Designing a nanobody against a Streptococcus suis relaxase

The target was a relaxase/mobilization nuclease domain-containing protein from Streptococcus suis.

Target sequence: NKQGAYSWKSELKEYVEQALTSSVRSSEDFIANLQALGVQVKHRTRQGEPIYLYEFVGQDGKTHKAKDYKLGGTAYERQHLLEKIQEVVRSTS

Starting nanobody, numbered sequentially along the chain: QVQLQESGGGLVQAGGSLRLSCAASGNTDTILGYGWYRQAPGKEREFVAAINSYGRINYADSVKGRFTISRDNAKNTVYLQMNSLKPEDTAVYYCASVPPPYWGQGTQVTVSS

Folding the sequences together gives this model.
Amino acid sequence: NKQGAYSWKSELKEYVEQALTSSVRSSEDFIANLQALGVQVKHRTRQGEPIYLYEFVGQDGKTHKAKDYKLGGTAYERQHLLEKIQEVVRSTS
Amino acid sequence: QVQLQESGGGLVQAGGSLRLSCAASGNTDTILGYGWYRQAPGKEREFVAAINSYGRINYADSVKGRFTISRDNAKNTVYLQMNSLKPEDTAVYYCASVPPPYWGQGTQVTVSS
């Protein structure tokens, strides 16, 4: 039982990165990828802006929830992810 | 490249049951998870259930307790057992695999009152 190596936030970040492939062309694709990886995505607001709330059971067997802006800074915020998806769509159209 | 084929749809009375199957072929070693989604006419596609390669399972709130997802890794097949069906469950049901998202062509489920 190795202590200190596991981070549920790191696990969730890996799922987000796995879900954001070059074939994703919409937020719906991204969300479908996450759901199939075991991550529920709920829609919330922060100061009038849409955000994602992620929920999943980690490798530790526990349920974890994280708002997108608390996961790993700007790189994981919904707006940033949507901008990346749109850039891929524009560059492959 | 992954190909998905759904089967098991049909017409059933409210309160009845159906079992959907989704057979995967192609580069199946790359699959990290499967999901079932559904789309009724005039509505957006909605999440139903998912199972990942670790065996973790998620359900939409509307189907919890009524639907069960399972998989047979040897056959590269995922199943959706649908019990206590309601007219609101009427939709085309799609199987998906990730990553990247590959979709089947869908199977129609019609629940009559």
């Amino acid at each position: 039982n190795k202590q200190g190596a596991y981070s549920w936030k790191s696990e969730l970040k890996e799922y987000v990165e796995q879900a954001l492939t070059s074939s994703v062309r919409s937020s719906e694709d991204f969300i479908a990828n996450l759901q199939a990886l075991g991550v529920q995505v709920k829609h919330r607001t922060r100061q009038g802006e849409p955000i994602y709330l992620y929920e999943f059971v980690g490798q530790d067997g526990k349920t974890h929830k994280a708002k997108d802006y608390k996961l790993g800074g700007t790189a994981y915020e919904r707006q940033h992810l949507l901008e990346k998806i749109q850039e891929v769509v524009r560059s492959t159209s | 490249q992954v190909q998905l084929q759904e089967s098991g749809g049909g017409l059933v009375q409210a309160g009845g049951s159906l079992r959907l199957s989704c057979a995967a072929s192609g580069n199946t070693d790359t699959i990290l998870g499967y999901g079932w989604y559904r789309q009724a006419p005039g509505k957006e596609r909605e999440f139903v259930a998912a199972i990942n390669s670790y065996g973790r399972i998620n359900y939409a709130d509307s189907v919890k307790g009524r639907f069960t997802i399972s998989r047979d890794n040897a056959k590269n097949t995922v199943y959706l057992q649908m019990n206590s069906l309601k007219p609101e469950d009427t939709a085309v049901y799609y199987c998906a695999s990730v990553p990247p998202p590959y979709w089947g062509q869908g199977t129609q489920v019609t629940v009559s009152s």

All structures and binding effects were computed rather than measured, and may be mistaken.

The first variant made the CDR2 substitutions A50I/I51L/R56Y/Y59L in the starting nanobody, which had no reliable placement on the target and thus no contacts to assign. The set was predicted to be damaging. Its placement was also uncertain, leaving the result unexplained.

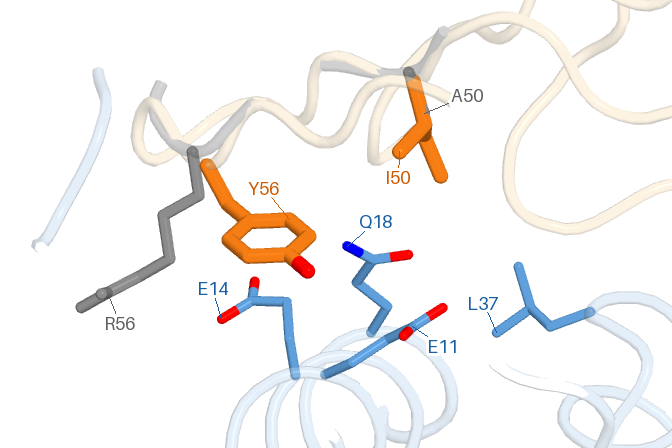
R56Y and A50I near target Glu11, Glu14, Gln18 and Leu37, with the parent overlaid on the variant's pose (old side chains gray, new orange, target blue). Throughout, dashed lines are the polar contacts of just the one model drawn; the discussion ignores those that don't recur across predictions.

G33S/Y34R changed two CDR1 residues, again with no known partners. It was expected to reduce affinity. The added hydroxyl at 33 and positive charge at 34 produced no dependable binding mode.

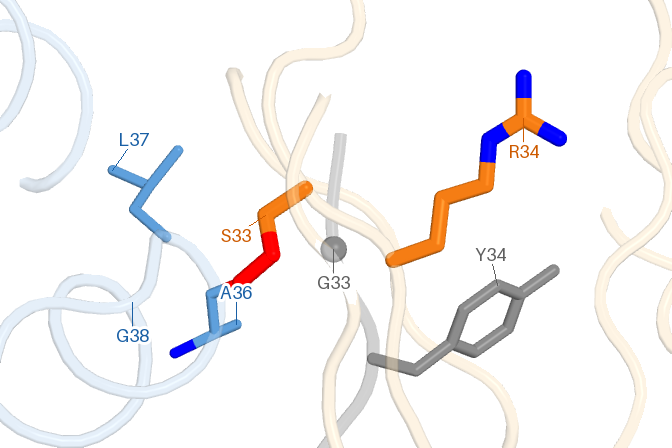
G33S and Y34R beside target Ala36, Leu37 and Gly38.

L32R/G35S replaced a hydrophobic leucine and a glycine in CDR1 with polar residues. The pair was predicted to be damaging, and the interface remained undefined.

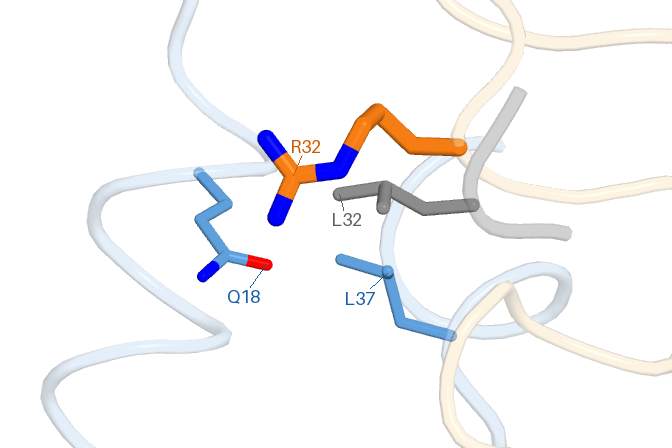
L32R with target Gln18 and Leu37.

Y34I/S53I/G55D/P101S altered all three binding loops. Affinity was expected to fall, and the model was too uncertain to suggest why.

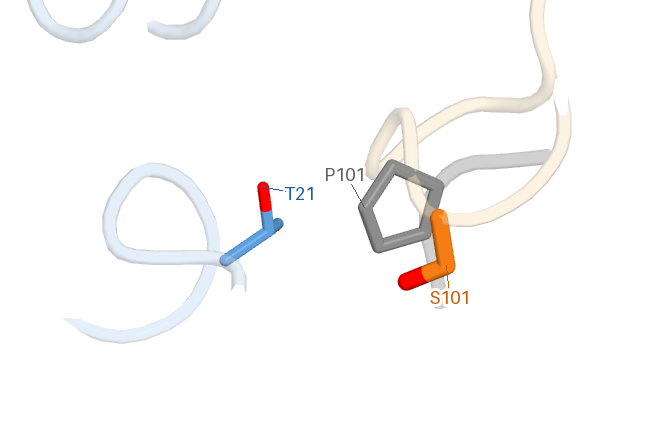
P101S near target Thr21, with the parent overlaid on the variant's pose.

A50Y/Y54H/R56M/Y59F redistributed the aromatic groups of CDR2 and removed a positive charge. It was predicted to be damaging and did not settle clearly on the target. The starting nanobody remained the parent.

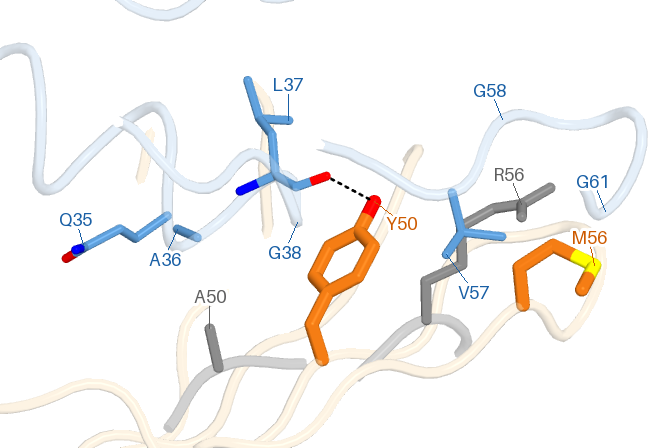
R56M and A50Y with target Gln35 to Gly38 and Val57.

P99D/P101R put charged residues in place of two CDR3 prolines with no assignable contacts. It was expected to enhance affinity greatly and became the parent. The nanobody now adopted a well-defined pose. Its Asp99 touched and hydrogen-bonded to target Thr21 and Asn33, while Arg101 bonded to the backbone of target Glu28 and formed a salt bridge with target Asp29. The carboxylate probably suited the hydroxyl and amide donors, and the arginine the acidic patch. Removing prolines may also have freed the loop, and the two substitutions could not be credited separately.

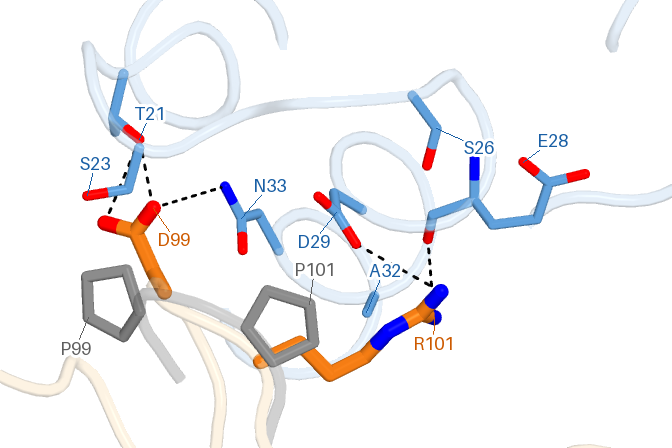
P99D and P101R among target Thr21, Glu28, Asp29 and Asn33, with the parent overlaid on the variant's pose.

N52S/N58V/V98T/R101S changed four interface residues. Binder Asn52 had hydrogen-bonded to the target backbone at Ala36, and Asn58 at Gln35 and Val39. Val98 had rested against target Asn33 and Ala36, and Arg101 had engaged the acidic patch. The variant was predicted to be damaging. Val58 and Thr98 still packed against the target, but Ser52 only grazed it and Ser101 made no lasting contact. The lost polar interactions probably mattered, including bonds from unchanged binder Tyr37 and Asp99 to target Gln35 and Asn33, respectively.

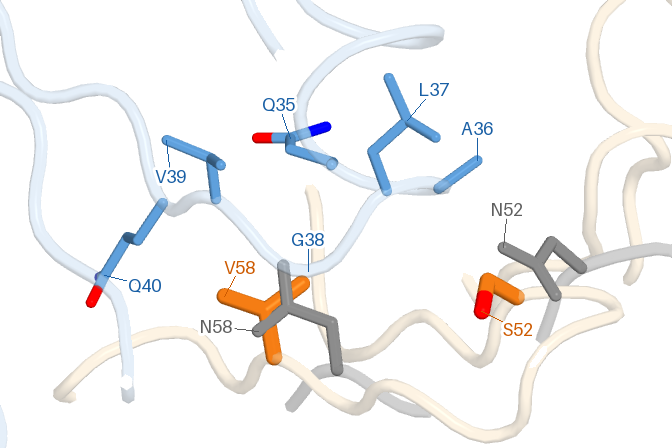
N58V and N52S along target Gln35 to Gln40.

L32Y/R56W/N58Y/R101Y introduced four aromatics. Alongside the contacts of Asn58 and Arg101, binder Leu32 had touched target Ala36, and Arg56 had hydrogen-bonded to target Tyr15 and the Val57 backbone. A large reduction in affinity was expected. The pose became uncertain, perhaps because bulky rings could not reproduce the close polar fit.

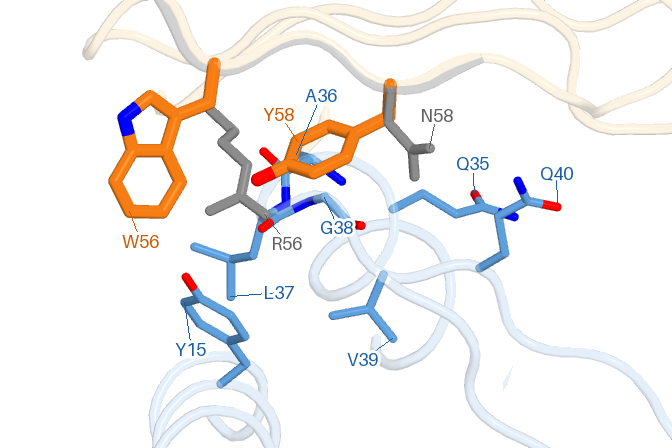
R56W and N58Y overlaid on the parent's pose, near target Tyr15 and Gln35 to Gln40.

T28I/R56K replaced a threonine with no persistent contact and the arginine that, besides its hydrogen bonds, lay against target Leu37 and Gly38. The pair was predicted to be advantageous and was carried forward. Lys56 kept the packing without those bonds, Ile28 found no steady partner, and binder Leu32 gained contact with target Leu37. The arginine's bonds therefore seemed dispensable, although the source of the gain was unclear.

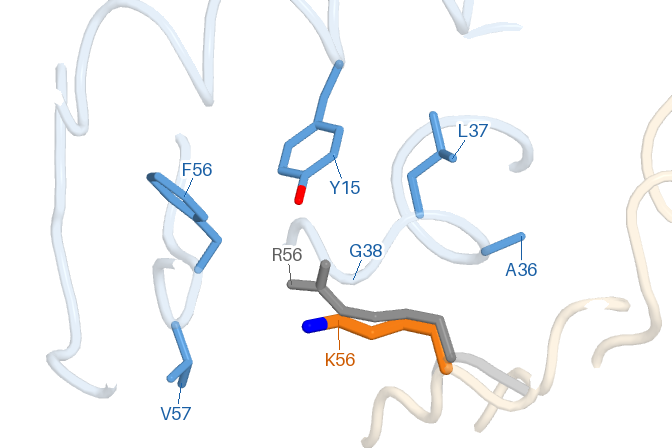
R56K beside target Tyr15, Leu37, Gly38 and Val57.

K56R/R101Y exchanged the lysine resting on target Leu37 and Gly38 and the arginine bonded to target Glu28 and Asp29. It was predicted to be tolerated, with little net change, and the parent was kept. Arg56 recovered its hydrogen bonds, Tyr101 bonded to target Asn33, and binder Asp99 gained a bond to target Ser23 while losing its packing with Asn33. Gains and losses may have cancelled.

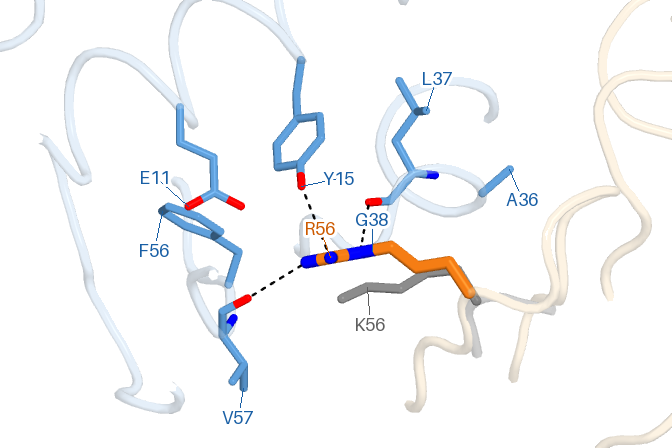
K56R with target Tyr15, Leu37, Gly38 and Val57.

In Y59G/D99R, the outgoing tyrosine had used its backbone to bond to target Gln40, and the aspartate had bonded to target Thr21 and touched Asn33. The combination was predicted to be severely damaging. No reliable pose remained. Charge reversal at 99 plausibly disrupted that polar site, though glycine could also have loosened the backbone at 59.

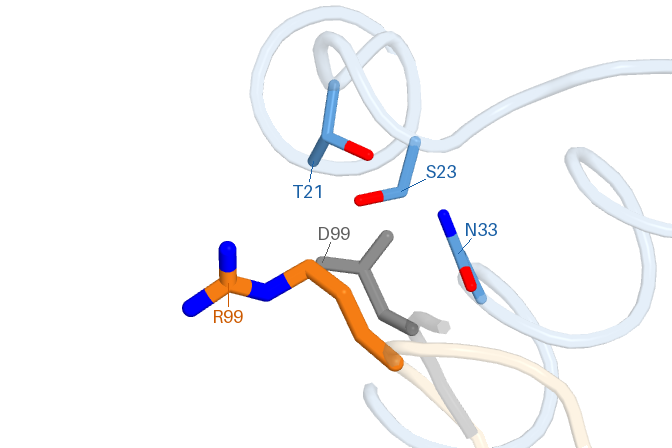
D99R overlaid on the parent's pose, near target Thr21, Ser23 and Asn33.

N58K/D99Q lengthened two short polar residues, one bonded to the target backbone at Gln35 and Val39, the other to target Thr21. It was expected to reduce affinity sharply, and the binding mode became unclear. Both replacements can form hydrogen bonds, so reach or charge probably mattered beyond polarity alone.

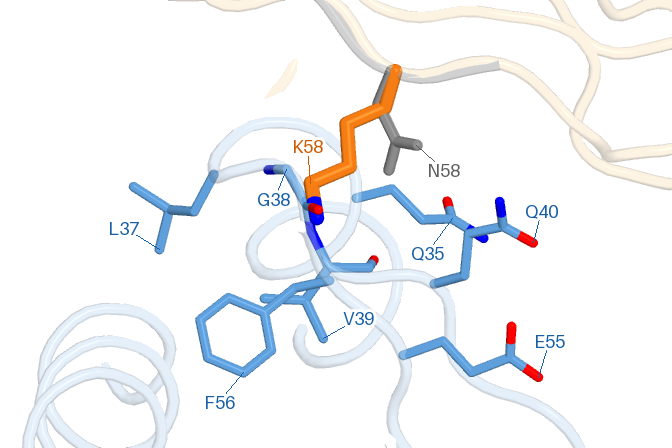
N58K overlaid on the parent's pose, near target Gln35, Gly38 and Val39.

L32F/S53I/I57T/Y59L involved Leu32, which lay against target Ala36 and Leu37, and Tyr59, with its backbone bond to target Gln40. Binder Ser53 and Ile57 had no stable contacts. Predicted to be advantageous, this variant became the parent. Phe32 met the same hydrophobic pair, perhaps covering it better, and Leu59 preserved the backbone bond, while Ile53 and Thr57 lacked steady partners. Binder Arg101 lost its hydrogen bond and salt bridge, suggesting that neither was essential. The contacts did not reveal which substitution helped.

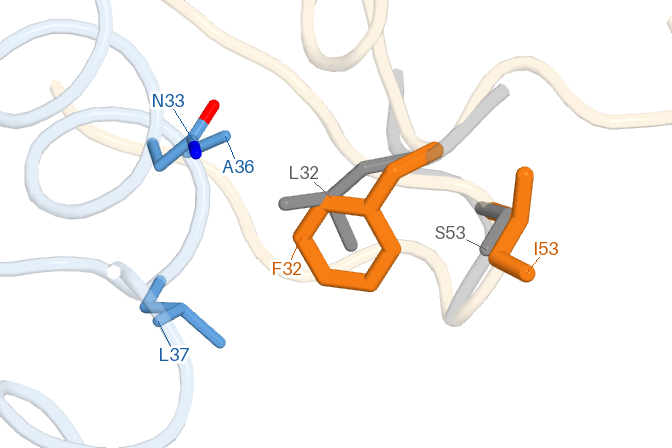
L32F and S53I with target Asn33, Ala36 and Leu37.

I28T/F32L/D99A/R101S undid two earlier substitutions and shortened two CDR3 side chains. Phe32 had covered target Ala36 and Leu37 and Asp99 had bonded to target Thr21, whereas Ile28 and Arg101 made little or no contact. The predicted damage was large. The pose was no longer dependable, possibly because alanine could not accept the aspartate's hydrogen bond.

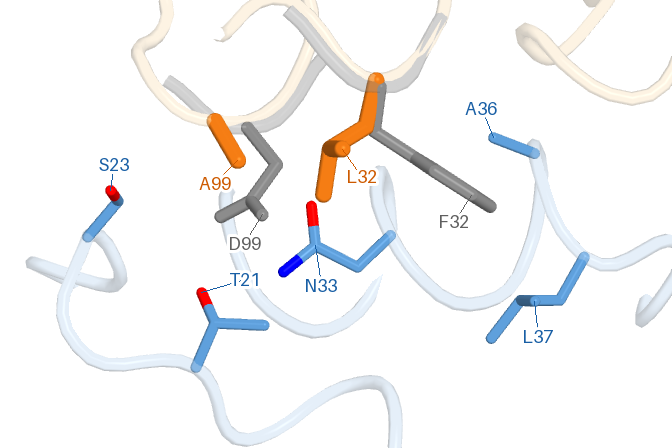
F32L and D99A overlaid on the parent's pose, near target Thr21, Asn33, Ala36 and Leu37.

L59Y/D99P restored the starting residues at positions bonded to target Gln40 and Thr21. Affinity was expected to drop steeply, and the placement became uncertain. Since Tyr59 had been compatible with a defined pose in earlier parents, replacing Asp99 was the likelier cause.

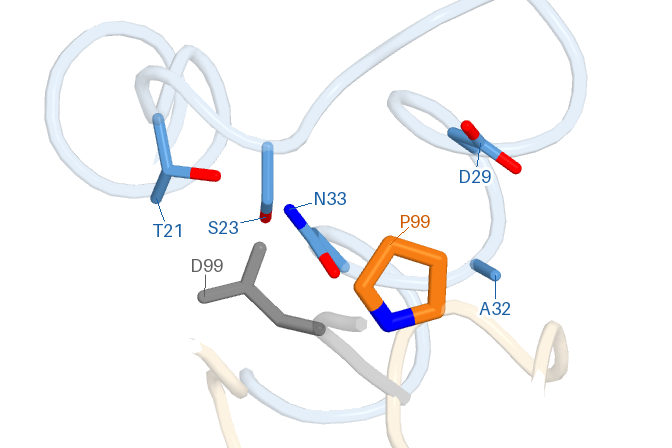
D99P among target Thr21, Ser23 and Asn33.

F32L/K56R/L59Y/R101S changed three residues contacting target Ala36, Leu37, Gly38 and Gln40, plus an arginine that only brushed the acidic patch. It was predicted to be damaging. Leu32 and Tyr59 kept their predecessors' partners, Arg56 added bonds to target Tyr15 and the backbone of Leu37 and Val57, and Ser101 bonded to target Asp29. These contacts did not explain the decline, a reminder that extra hydrogen bonds need not improve a design.

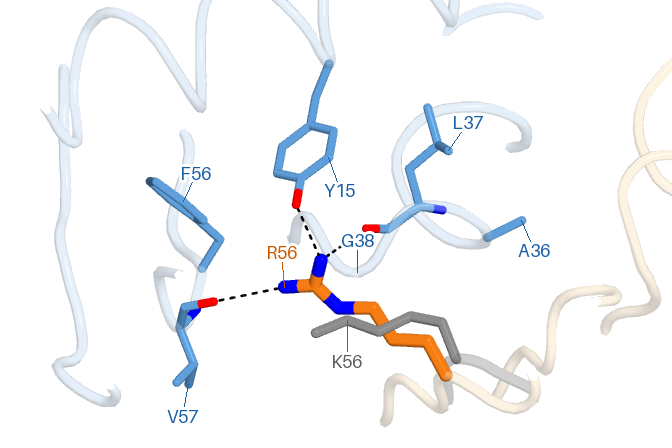
K56R near target Tyr15, Leu37 and Val57.

N52W/N58F placed aromatics where two asparagines had bonded to the target backbone at Gln35, Ala36 and Val39. It was expected to reduce affinity greatly. No trustworthy pose emerged, probably because the rings crowded the backbone and could not match the amides' hydrogen bonding.

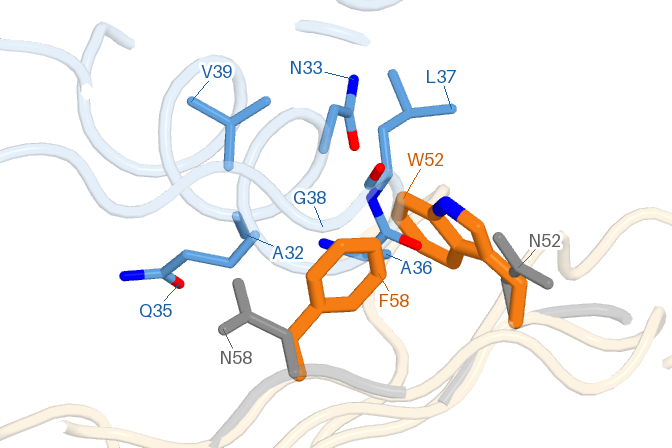
N52W and N58F overlaid on the parent's pose, along target Gln35 to Val39.

N52H/N58L/L59I/D99R replaced the same asparagines together with the residues bonded to target Gln40 and Thr21. The set was predicted to be highly damaging. The interface lost its definition, plausibly because polar anchors in CDR2 and CDR3 were removed together.

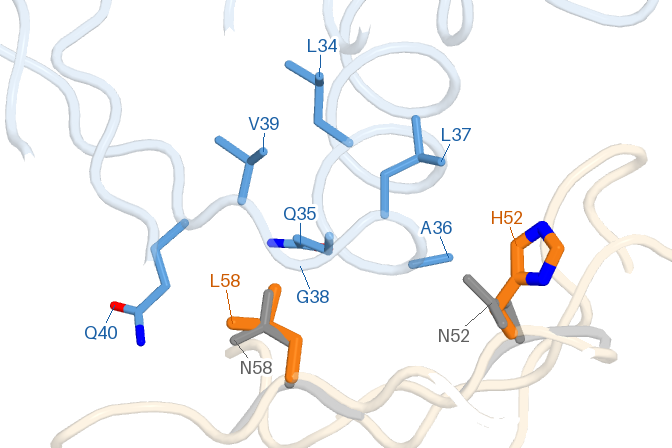
N52H and N58L overlaid on the parent's pose, along target Leu34 to Gln40.

The best design carried T28I/L32F/S53I/R56K/I57T/Y59L/P99D/P101R. It had a confidently modelled interface and was predicted to bind far better than the starting nanobody.

Final sequence: QVQLQESGGGLVQAGGSLRLSCAASGNIDTIFGYGWYRQAPGKEREFVAAINIYGKTNLADSVKGRFTISRDNAKNTVYLQMNSLKPEDTAVYYCASVDPRYWGQGTQVTVSS

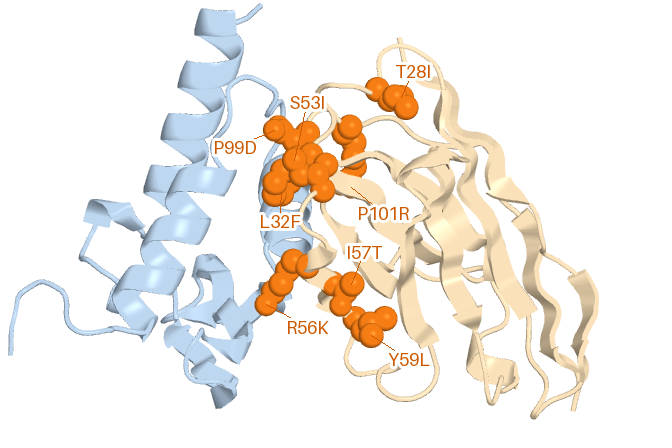
The final complex, with the target pale blue, the binder pale orange and side chains that differ from the start as orange spheres.

The predictions favored a binder that covered the target helix around Ala32 to Leu37 and its neighboring loops, anchored by short polar side chains. Binder Asp99 met target Thr21 and Asn33, while Asn52 and Asn58 bonded to exposed target backbone. Every variant that replaced any of the three fared worse, though none changed one alone. Around them, binder Phe32 and Val98 supplied hydrophobic packing against the helix, and the long Lys56 side chain lay over target Leu37 and Gly38.

The framework also took part, although these positions were never varied. Binder Tyr37 and Phe47 met target Gln35, and binder Asp61 bonded to target Gln40 and paired with Lys42, despite the like charge of target Glu55 nearby. Position 59 bonded through its backbone with either tyrosine or leucine, and position 101 appeared not to need a salt bridge. Overall, the predictions favored keeping the carboxylate at 99 and the small amides at 52 and 58, avoiding bulky or positively charged replacements there, and not relying on extra hydrogen bonds at 56 to raise affinity.